# Tuning a minibinder against a Sulfitobacter zinc ribbon protein

The target is a transposase-like zinc ribbon protein from Sulfitobacter.

Target sequence: MDRPVYDADVSSNHWMDLSKALPSIAVDKHFHTEGKCIRRLKSVRWPKGLTCSACGSSNIGKIKTRKPYQCRECRHQFSVTSGTICHRSHLDLQQWFIAAEMIISANVSSRRIELQTSERLKQRFEITYKVAFDLRKKLRTDLILPSGGLIGRCICVKQSAETQEHVALHKS

Starting binder: MKLKTKTKKIKNKSGREITLVGILVEDTVVLMFYFSDNKNKQPVFVEVLPRKDNYSEKDFSYVPESLKDLEKIIEFAKEVAKL

Predicted complex (target, then binder):
């Protein structure tokens, strides 16, 4: 059964609101370790407790592997990035956070600066232009979501709790 | 810039109800899903695709275990691309 299509405008207020919610210091200083980034992503992603990305169960245990969570119902093993746009990335989570800050800042500055974002990412992370272009494109699809999506909500630490909870893409 | 969304409830092959979520942003299709009782309301990411008339399995680099019905995912992607 098909659902109604909902239209939304992503306005200049969206990018400005995200920019104002960024930390007072640079994102790389605020989130200066990978562990801090992981803890932030976990807290934003699962405020009501871990759920399995494969079956949705909340019966989750810990294991001593790179994917430290295992669903006790379906045995799926996952990490904080499983089922996110960061999945299978060679970039550190901090790099994703820094890239998100750069994209937000570019969108509130000027069209000229926005068009240069892939090149600036390439230079900042010393990656290929193709990797930078794909990173920017993928991350931008998250940042345009309500409240800045998953990664946007991670770095926009000044957002209210109500804003952080506003993630609906459709009326239920 | 316009953000168009579509949702579709389906049952996966194990009979569990899931909601597919599609977002059209200009020339890009974003696909996600969540289970109907997802307490965190955080969708699971599936793929980012160029907007096209047709899709095939080669357009998907990763298909979550819970979405083993690739035919339904391909049909949904086509619907989102036409928004």
């Amino acid at each position: 059964m098909d659902r109604p299509v909902y239209d939304a405008d992503v306005s200049s207020n969206h990018w400005m609101d995200l920019s104002k919610a960024l930390p007072s210091i640079a994102v790389d200083k605020h989130f200066h370790t990978e562990g801090k980034c992981i803890r932030r992503l976990k807290s934003v992603r699962w405020p009501k407790g871990l759920t399995c990305s494969a079956c949705g169960s909340s019966n989750i245990g810990k294991i001593k592997t790179r994917k430290p969570y295992q669903c006790r119902e379906c045995r799926h093993q996952f990490s904080v990035t499983s089922g996110t746009i960061c999945h299978r990335s060679h970039l550190d989570l901090q790099q994703w956070f820094i890239a998100a800050e750069m994209i937000i800042s570019a969108n509130v500055s000027s069209r000229r600066i926005e068009l240069q974002t892939s090149e600036r990412l390439k230079q900042r992370f010393e990656i290929t232009y193709k990797v930078a272009f794909d990173l920017r494109k993928k991350l931008r699809t998250d940042l345009i979501l309500p409240s800045g999506g998953l990664i946007g909500r991670c770095i926009c630490v000044k957002q209210s709790a109500e804003t952080q909870e506003h993630v609906a893409l459709h009326k239920s | 810039m316009k953000l168009k969304t579509k949702t579709k409830k389906i049952k996966n092959k194990s009979g569990r109800e899931i909601t597919l979520v599609g977002i059209l942003v200009e020339d890009t299709v974003v696909l996600m899903f969540y289970f109907s009782d997802n307490k965190n309301k955080q969708p699971v990411f599936v793929e980012v695709l160029p907007r096209k008339d047709n899709y095939s399995e080669k357009d998907f680099s990763y298909v979550p275990e819970s979405l083993k019905d690739l035919e339904k995912i391909i049909e949904f992607a086509k619907e989102v691309a036409k928004l």

All structures and binding effects described here are computational predictions, not measurements.

## Candidate 1

Q: Does Lys4Arg improve the binder's affinity for the target?

A: No, predicted affinity is steady, and the parent sequence stays. This loop lysine only grazes target Tyr6 and Asp7. Arginine rests against target Pro4 and Val5 and hydrogen-bonds to the Val5 backbone, without evident benefit.

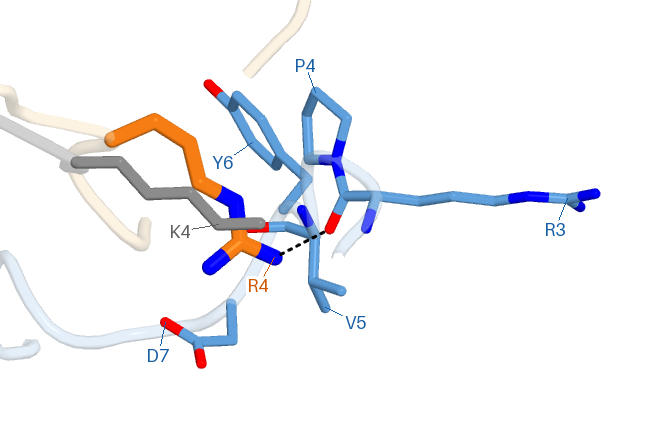
Lys4Arg, with the old side chain gray, the new one orange, and target Arg3 through Asp7 blue. Only one of the repeated predictions is pictured each time, with dashes for its possible hydrogen bonds; the description keeps to bonds found in a majority of the models.

## Candidate 2

Q: What happens to affinity when Met1Val is introduced into the binder?

A: Modelled affinity holds steady, so methionine stays. Valine loses contact with target Ile144 but keeps the backbone hydrogen bond to target Val10, suggesting that the side chain matters little here.

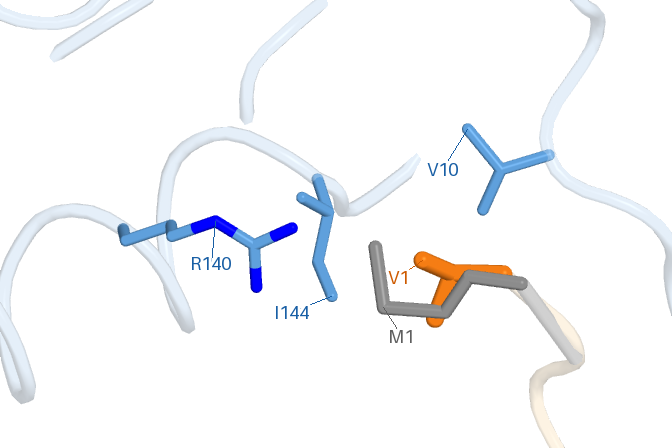
Met1Val beside target Val10, Arg140 and Ile144.

## Candidate 3

Q: True or false: Lys39Glu with Ser66Asp makes the binder weaker.

A: True, predicted binding weakens, and the pair is dropped. Ser66's hydrogen bond to the target Ala54 backbone gives way to one from aspartate to target Cys55. Position 39 stays peripheral, but neighboring Asn40 loses its hydrogen bonds to target Lys48 and Gly49. Either loop substitution could be responsible.

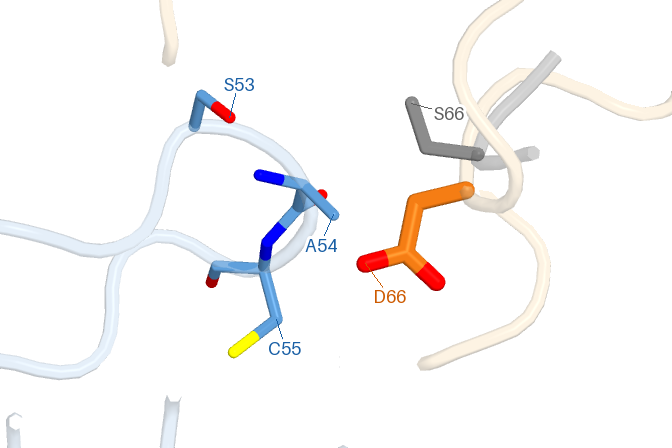
Ser66Asp beside target Ser53, Ala54 and Cys55.

## Candidate 4

Q: Do Gln42Lys, Pro43Lys and Val44Phe improve affinity?

A: No, computed affinity drops sharply, and all are discarded. In the parent sequence, Gln42 hydrogen-bonds to target Arg153, Pro43 skims target Gly83, and Val44 sits against target Ser53 and Gly83. The candidate cannot be placed reliably. Positive charge near an arginine, or a bulky ring in valine's space, may be to blame.

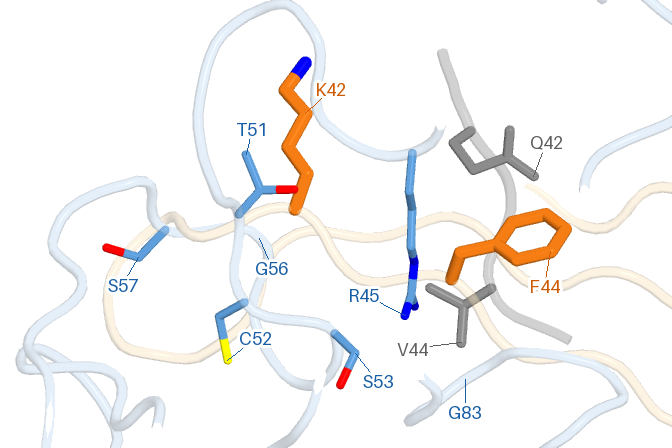
Val44Phe and Gln42Lys laid onto the earlier pose, near target Arg45, Ser53 and Gly83.

## Candidate 5

Q: How does affinity respond to Lys4Val with Val30Ile?

A: It is predicted to fall, so neither is kept. Position 4 still only brushes the target, and position 30, on the third strand, still meets target Thr141. The contacts do not explain the loss.

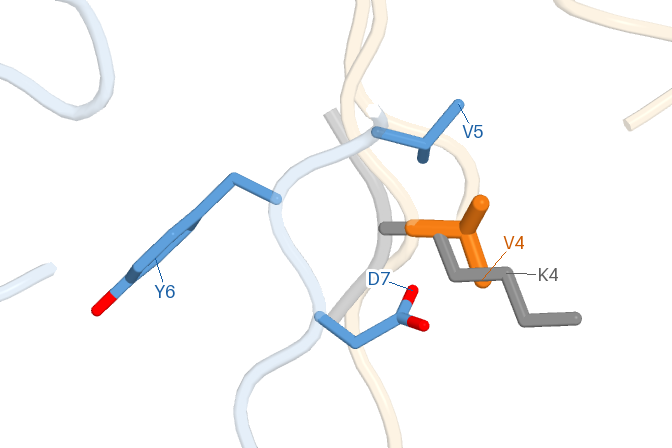
Lys4Val beside target Val5, Tyr6 and Asp7.

## Candidate 6

Q: True or false: Thr5Glu with Met32Val makes the binder stronger.

A: False, modelled binding is far weaker, with no dependable pose, and the parent sequence stands. Thr5, on the first strand, hydrogen-bonds to the backbones of target Tyr6 and Leu169, while Met32 hardly reaches that leucine. A long, charged glutamate may disrupt this pairing, though its effect is not isolated.

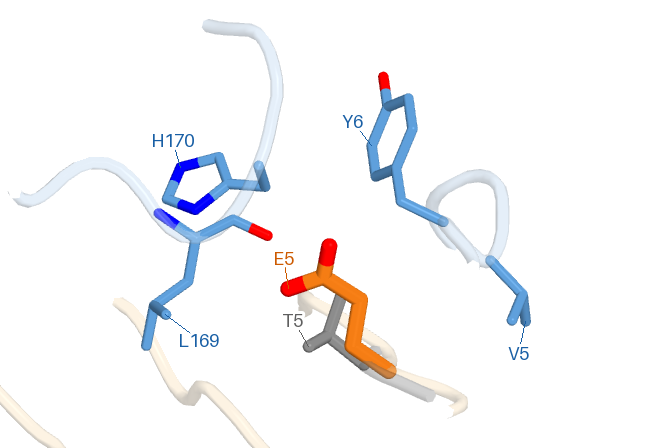
Thr5Glu laid onto the earlier pose, near target Tyr6 and Leu169.

## Candidate 7

Q: Do Phe33Leu and Ser66Gly improve affinity?

A: Yes, predicted affinity improves greatly, and this becomes the parent sequence. Both positions actually lose contact: Leu33 gives up phenylalanine's slight touch on target Ser53, and Gly66 lacks serine's hydrogen bond to target Ala54.

Elsewhere, binder Glu26 gains a salt bridge to target Arg140, Val25 meets target Thr141, and Gln42 meets target Arg45, although Phe45 loses its backbone bond to target Gly83. The smaller residues may let the binder settle differently, but neither can be credited alone.

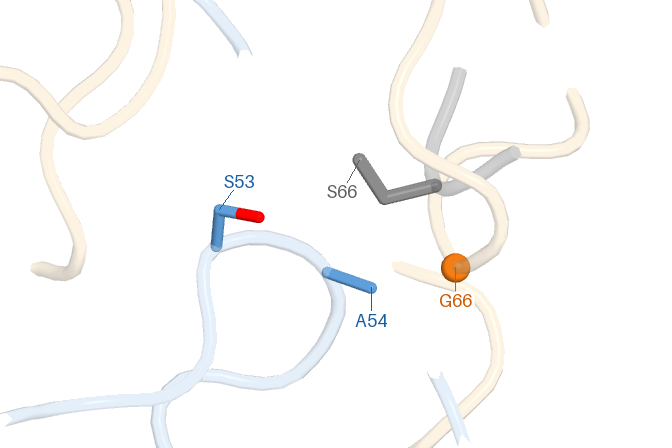
Ser66Gly beside target Ser53 and Ala54.

## Candidate 8

Q: What does Lys82Arg do to affinity?

A: Computed affinity stays level, and lysine remains. Neither positive side chain makes lasting contact with the target from this helix position.

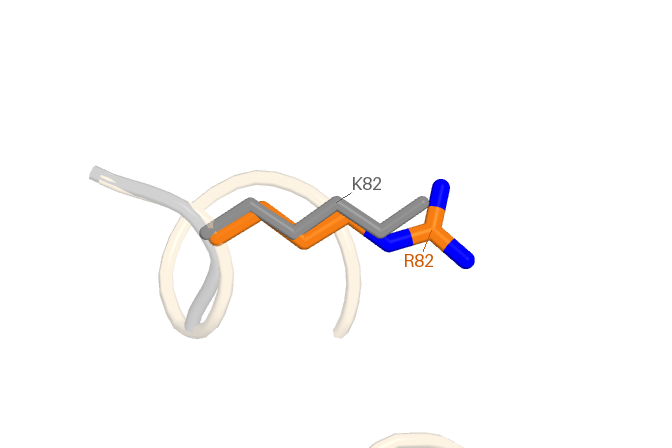
Lys82Arg, with no target residue close enough to draw.

## Candidate 9

Q: True or false: Glu26Asp weakens binding.

A: True, predicted binding becomes far weaker, so glutamate stays. Glu26 reaches from a loop to pair with target Arg140, whereas the aspartate version finds no convincing pose. Aspartate keeps the charge but is one carbon shorter, which suggests that this salt bridge depends on reach.

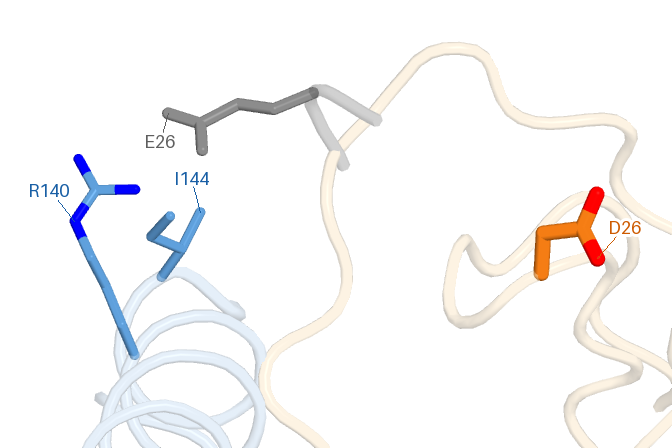
Glu26Asp laid onto the earlier pose, near target Arg140 and Ile144.

## Candidate 10

Q: Does Val46Gln raise affinity?

A: Yes, modelled affinity improves, and Gln46 joins the parent sequence. This fourth-strand position keeps its backbone hydrogen bond to target Gly83, while glutamine adds packing against target Ile85 and a hydrogen bond to target Asp142. Its length and amide tip, which valine lacks, plausibly explain the gain.

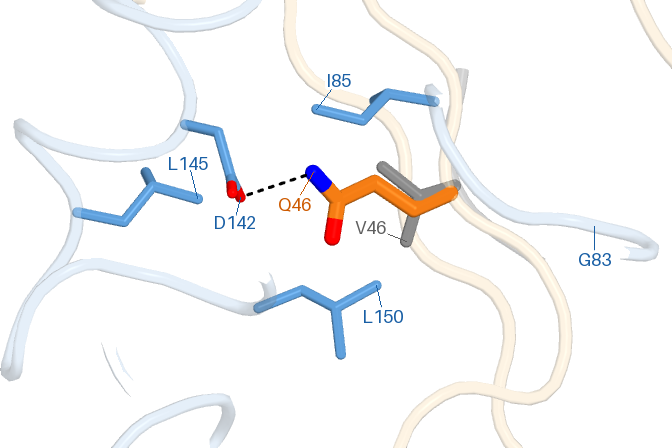
Val46Gln beside target Gly83, Ile85 and Asp142.

## Candidate 11

Q: What happens when Lys39Glu is introduced alone?

A: Predicted affinity holds steady, and the substitution is not kept. Glutamate still lies against target Lys48 but loses lysine's hydrogen bond to that backbone. This hints that Ser66Asp caused the drop in candidate 3, although the parent sequence has since changed.

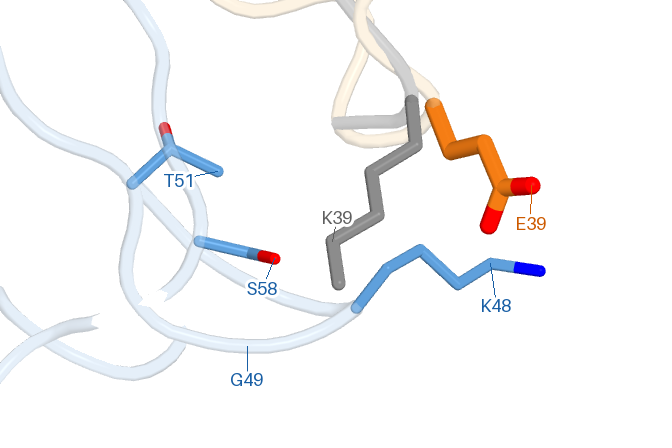
Lys39Glu beside target Lys48 and Gly49.

## Candidate 12

Q: True or false: Ile23Leu with Asn38Gln strengthens binding.

A: False, computed binding weakens, and both are dropped. On the second strand, leucine largely loses isoleucine's hydrophobic contact with target Leu145. Gln38 gains a hydrogen bond to the target Gly56 backbone, but the pose shifts and binder Met1 loses its bond to target Val10.

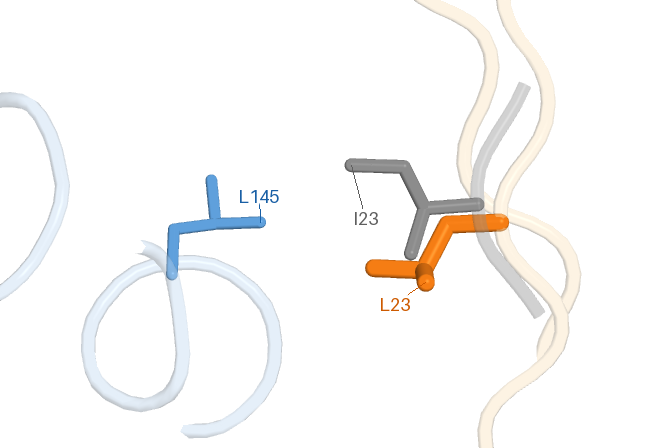
Ile23Leu beside target Leu145.

## Candidate 13

Q: Do Lys41Pro, Val48Gln and Ser61Ile improve affinity?

A: Yes, predicted affinity rises, and all three enter the parent sequence. Pro41 rests against target Pro47, where lysine had no stable contact. Gln48 retains valine's packing with target Lys138 and Thr141, reaches target Ile85, and hydrogen-bonds to the Lys138 backbone. Ile61 loses serine's faint contact with target His87 and Arg88. The first two look the likelier contributors, but none is tested alone.

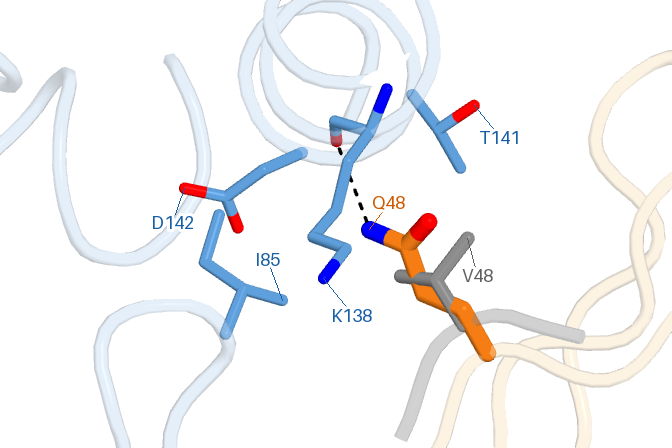
Val48Gln beside target Ile85, Lys138 and Thr141.

## Candidate 14

Q: Where does affinity go with Val25Ile, Asp27Glu and Phe35Ala?

A: Modelled affinity barely shifts, so the parent sequence stays. Ile25 covers target Thr141 and Ile144 as valine does. Glu27 loses the salt bridge to target Lys137, and Ala35 gives up most of the ring's packing along target Ala54 to Gly56. Those contacts may be dispensable, or offset by new ones such as binder Met32 against target Leu145.

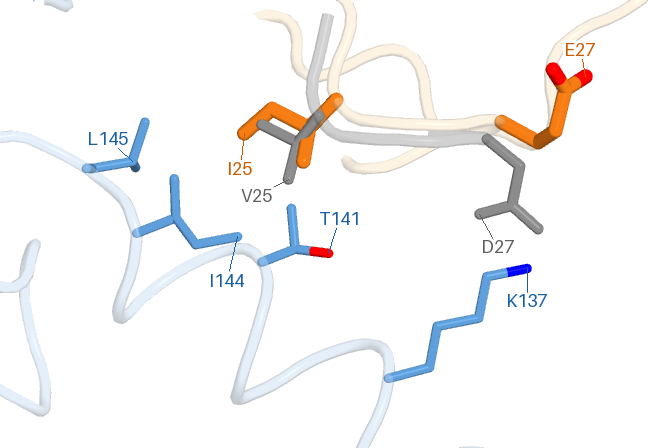
Val25Ile and Asp27Glu beside target Lys137, Thr141 and Ile144.

## Candidate 15

Q: True or false: Leu3Tyr, Lys9Leu and Pro43Trp weaken binding.

A: True, predicted binding is far weaker, no reliable pose emerges, and all are discarded. Leu3 pairs its backbone with target Ala8 and nestles against target Val10 and Leu145. Lys9 leans on target Pro4, while Pro43 has no regular partner. Tyrosine may be too large for leucine's hydrophobic niche, or losing proline may reshape its loop.

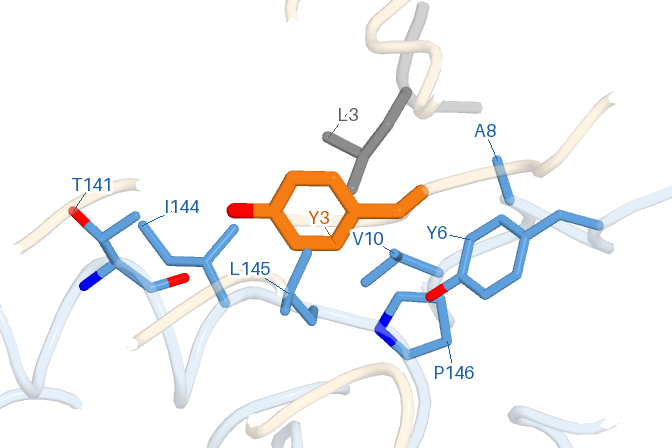
Leu3Tyr laid onto the earlier pose, near target Ala8, Val10 and Leu145.

## Candidate 16

Q: Do Asn38Gln, Ile61Ser and Tyr62Lys raise affinity?

A: No, computed affinity is steady, and none is kept. Lys62 loses tyrosine's packing with target Gly83, Thr84 and His87, perhaps balanced by Gln38 bonding to the target Gly56 backbone. Position 61 remains unengaged. That Gln38 is tolerated here points tentatively to Ile23Leu as the problem in candidate 12.

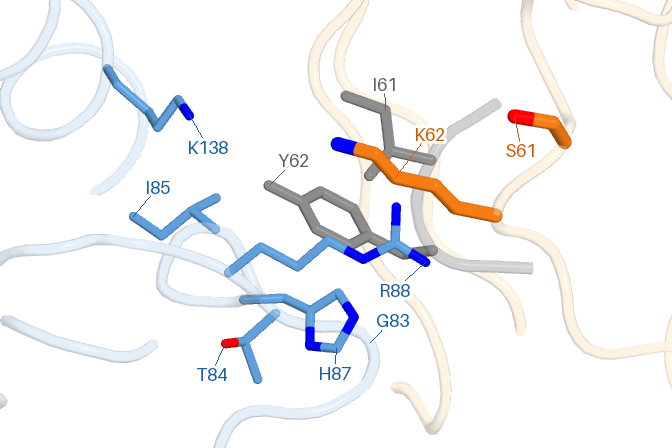
Tyr62Lys and Ile61Ser beside target Gly83, Thr84 and His87.

## Candidate 17

Q: What happens to affinity with Val21Ile, Val25Ala and Phe45Val?

A: Predicted affinity falls steeply, and the parent sequence stands. The pose shifts and all three strand positions lose their partners: 21 leaves target Tyr6, 25 leaves target Thr141 and Ile144, and 45 leaves target Gly83. Lost hydrophobic packing is a likely cause, though each substitution's share is unknown.

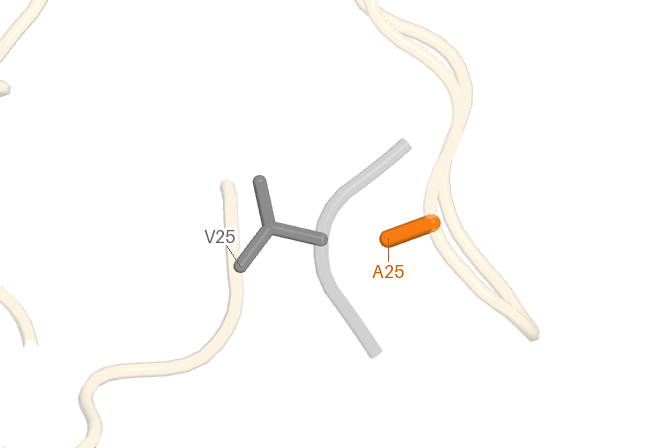
Val25Ala, with the old binder laid onto the new pose and no target residue close enough to draw.

## What this target wants

The best design is candidate 13, predicted to bind far better than the start. It carries Phe33Leu, Lys41Pro, Val46Gln, Val48Gln, Ser61Ile and Ser66Gly.

Final binder: MKLKTKTKKIKNKSGREITLVGILVEDTVVLMLYFSDNKNPQPVFQEQLPRKDNYSEKDFIYVPEGLKDLEKIIEFAKEVAKL

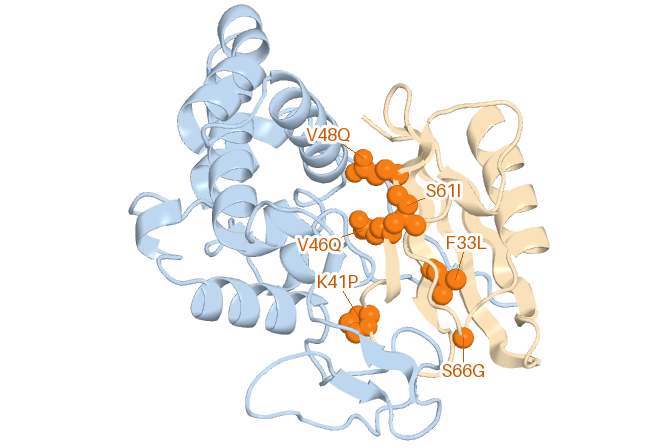
The final complex, with the target pale blue, the binder pale orange, and side chains that differ from the start as orange spheres.

The predictions favor a binder whose backbone at positions 1, 3 and 46 pairs with target Val10, Ala8 and Gly83. Hydrophobic Leu3, Ile23 and Val25 cover the target patch around Ile144 and Leu145, and position 26 needs glutamate's reach toward target Arg140. Glutamine is favored over valine at 46, although its side-chain contacts do not persist in the final model. Leu33 with Gly66, and Pro41 with Gln48 and Ile61, are supported only as groups.

The clearest thing to avoid is shortening Glu26. Combined substitutions also argue against acidic residues at 5 or 66, an aromatic ring at 3, extra bulk or positive charge across 42 to 44, and smaller side chains at 25 and 45.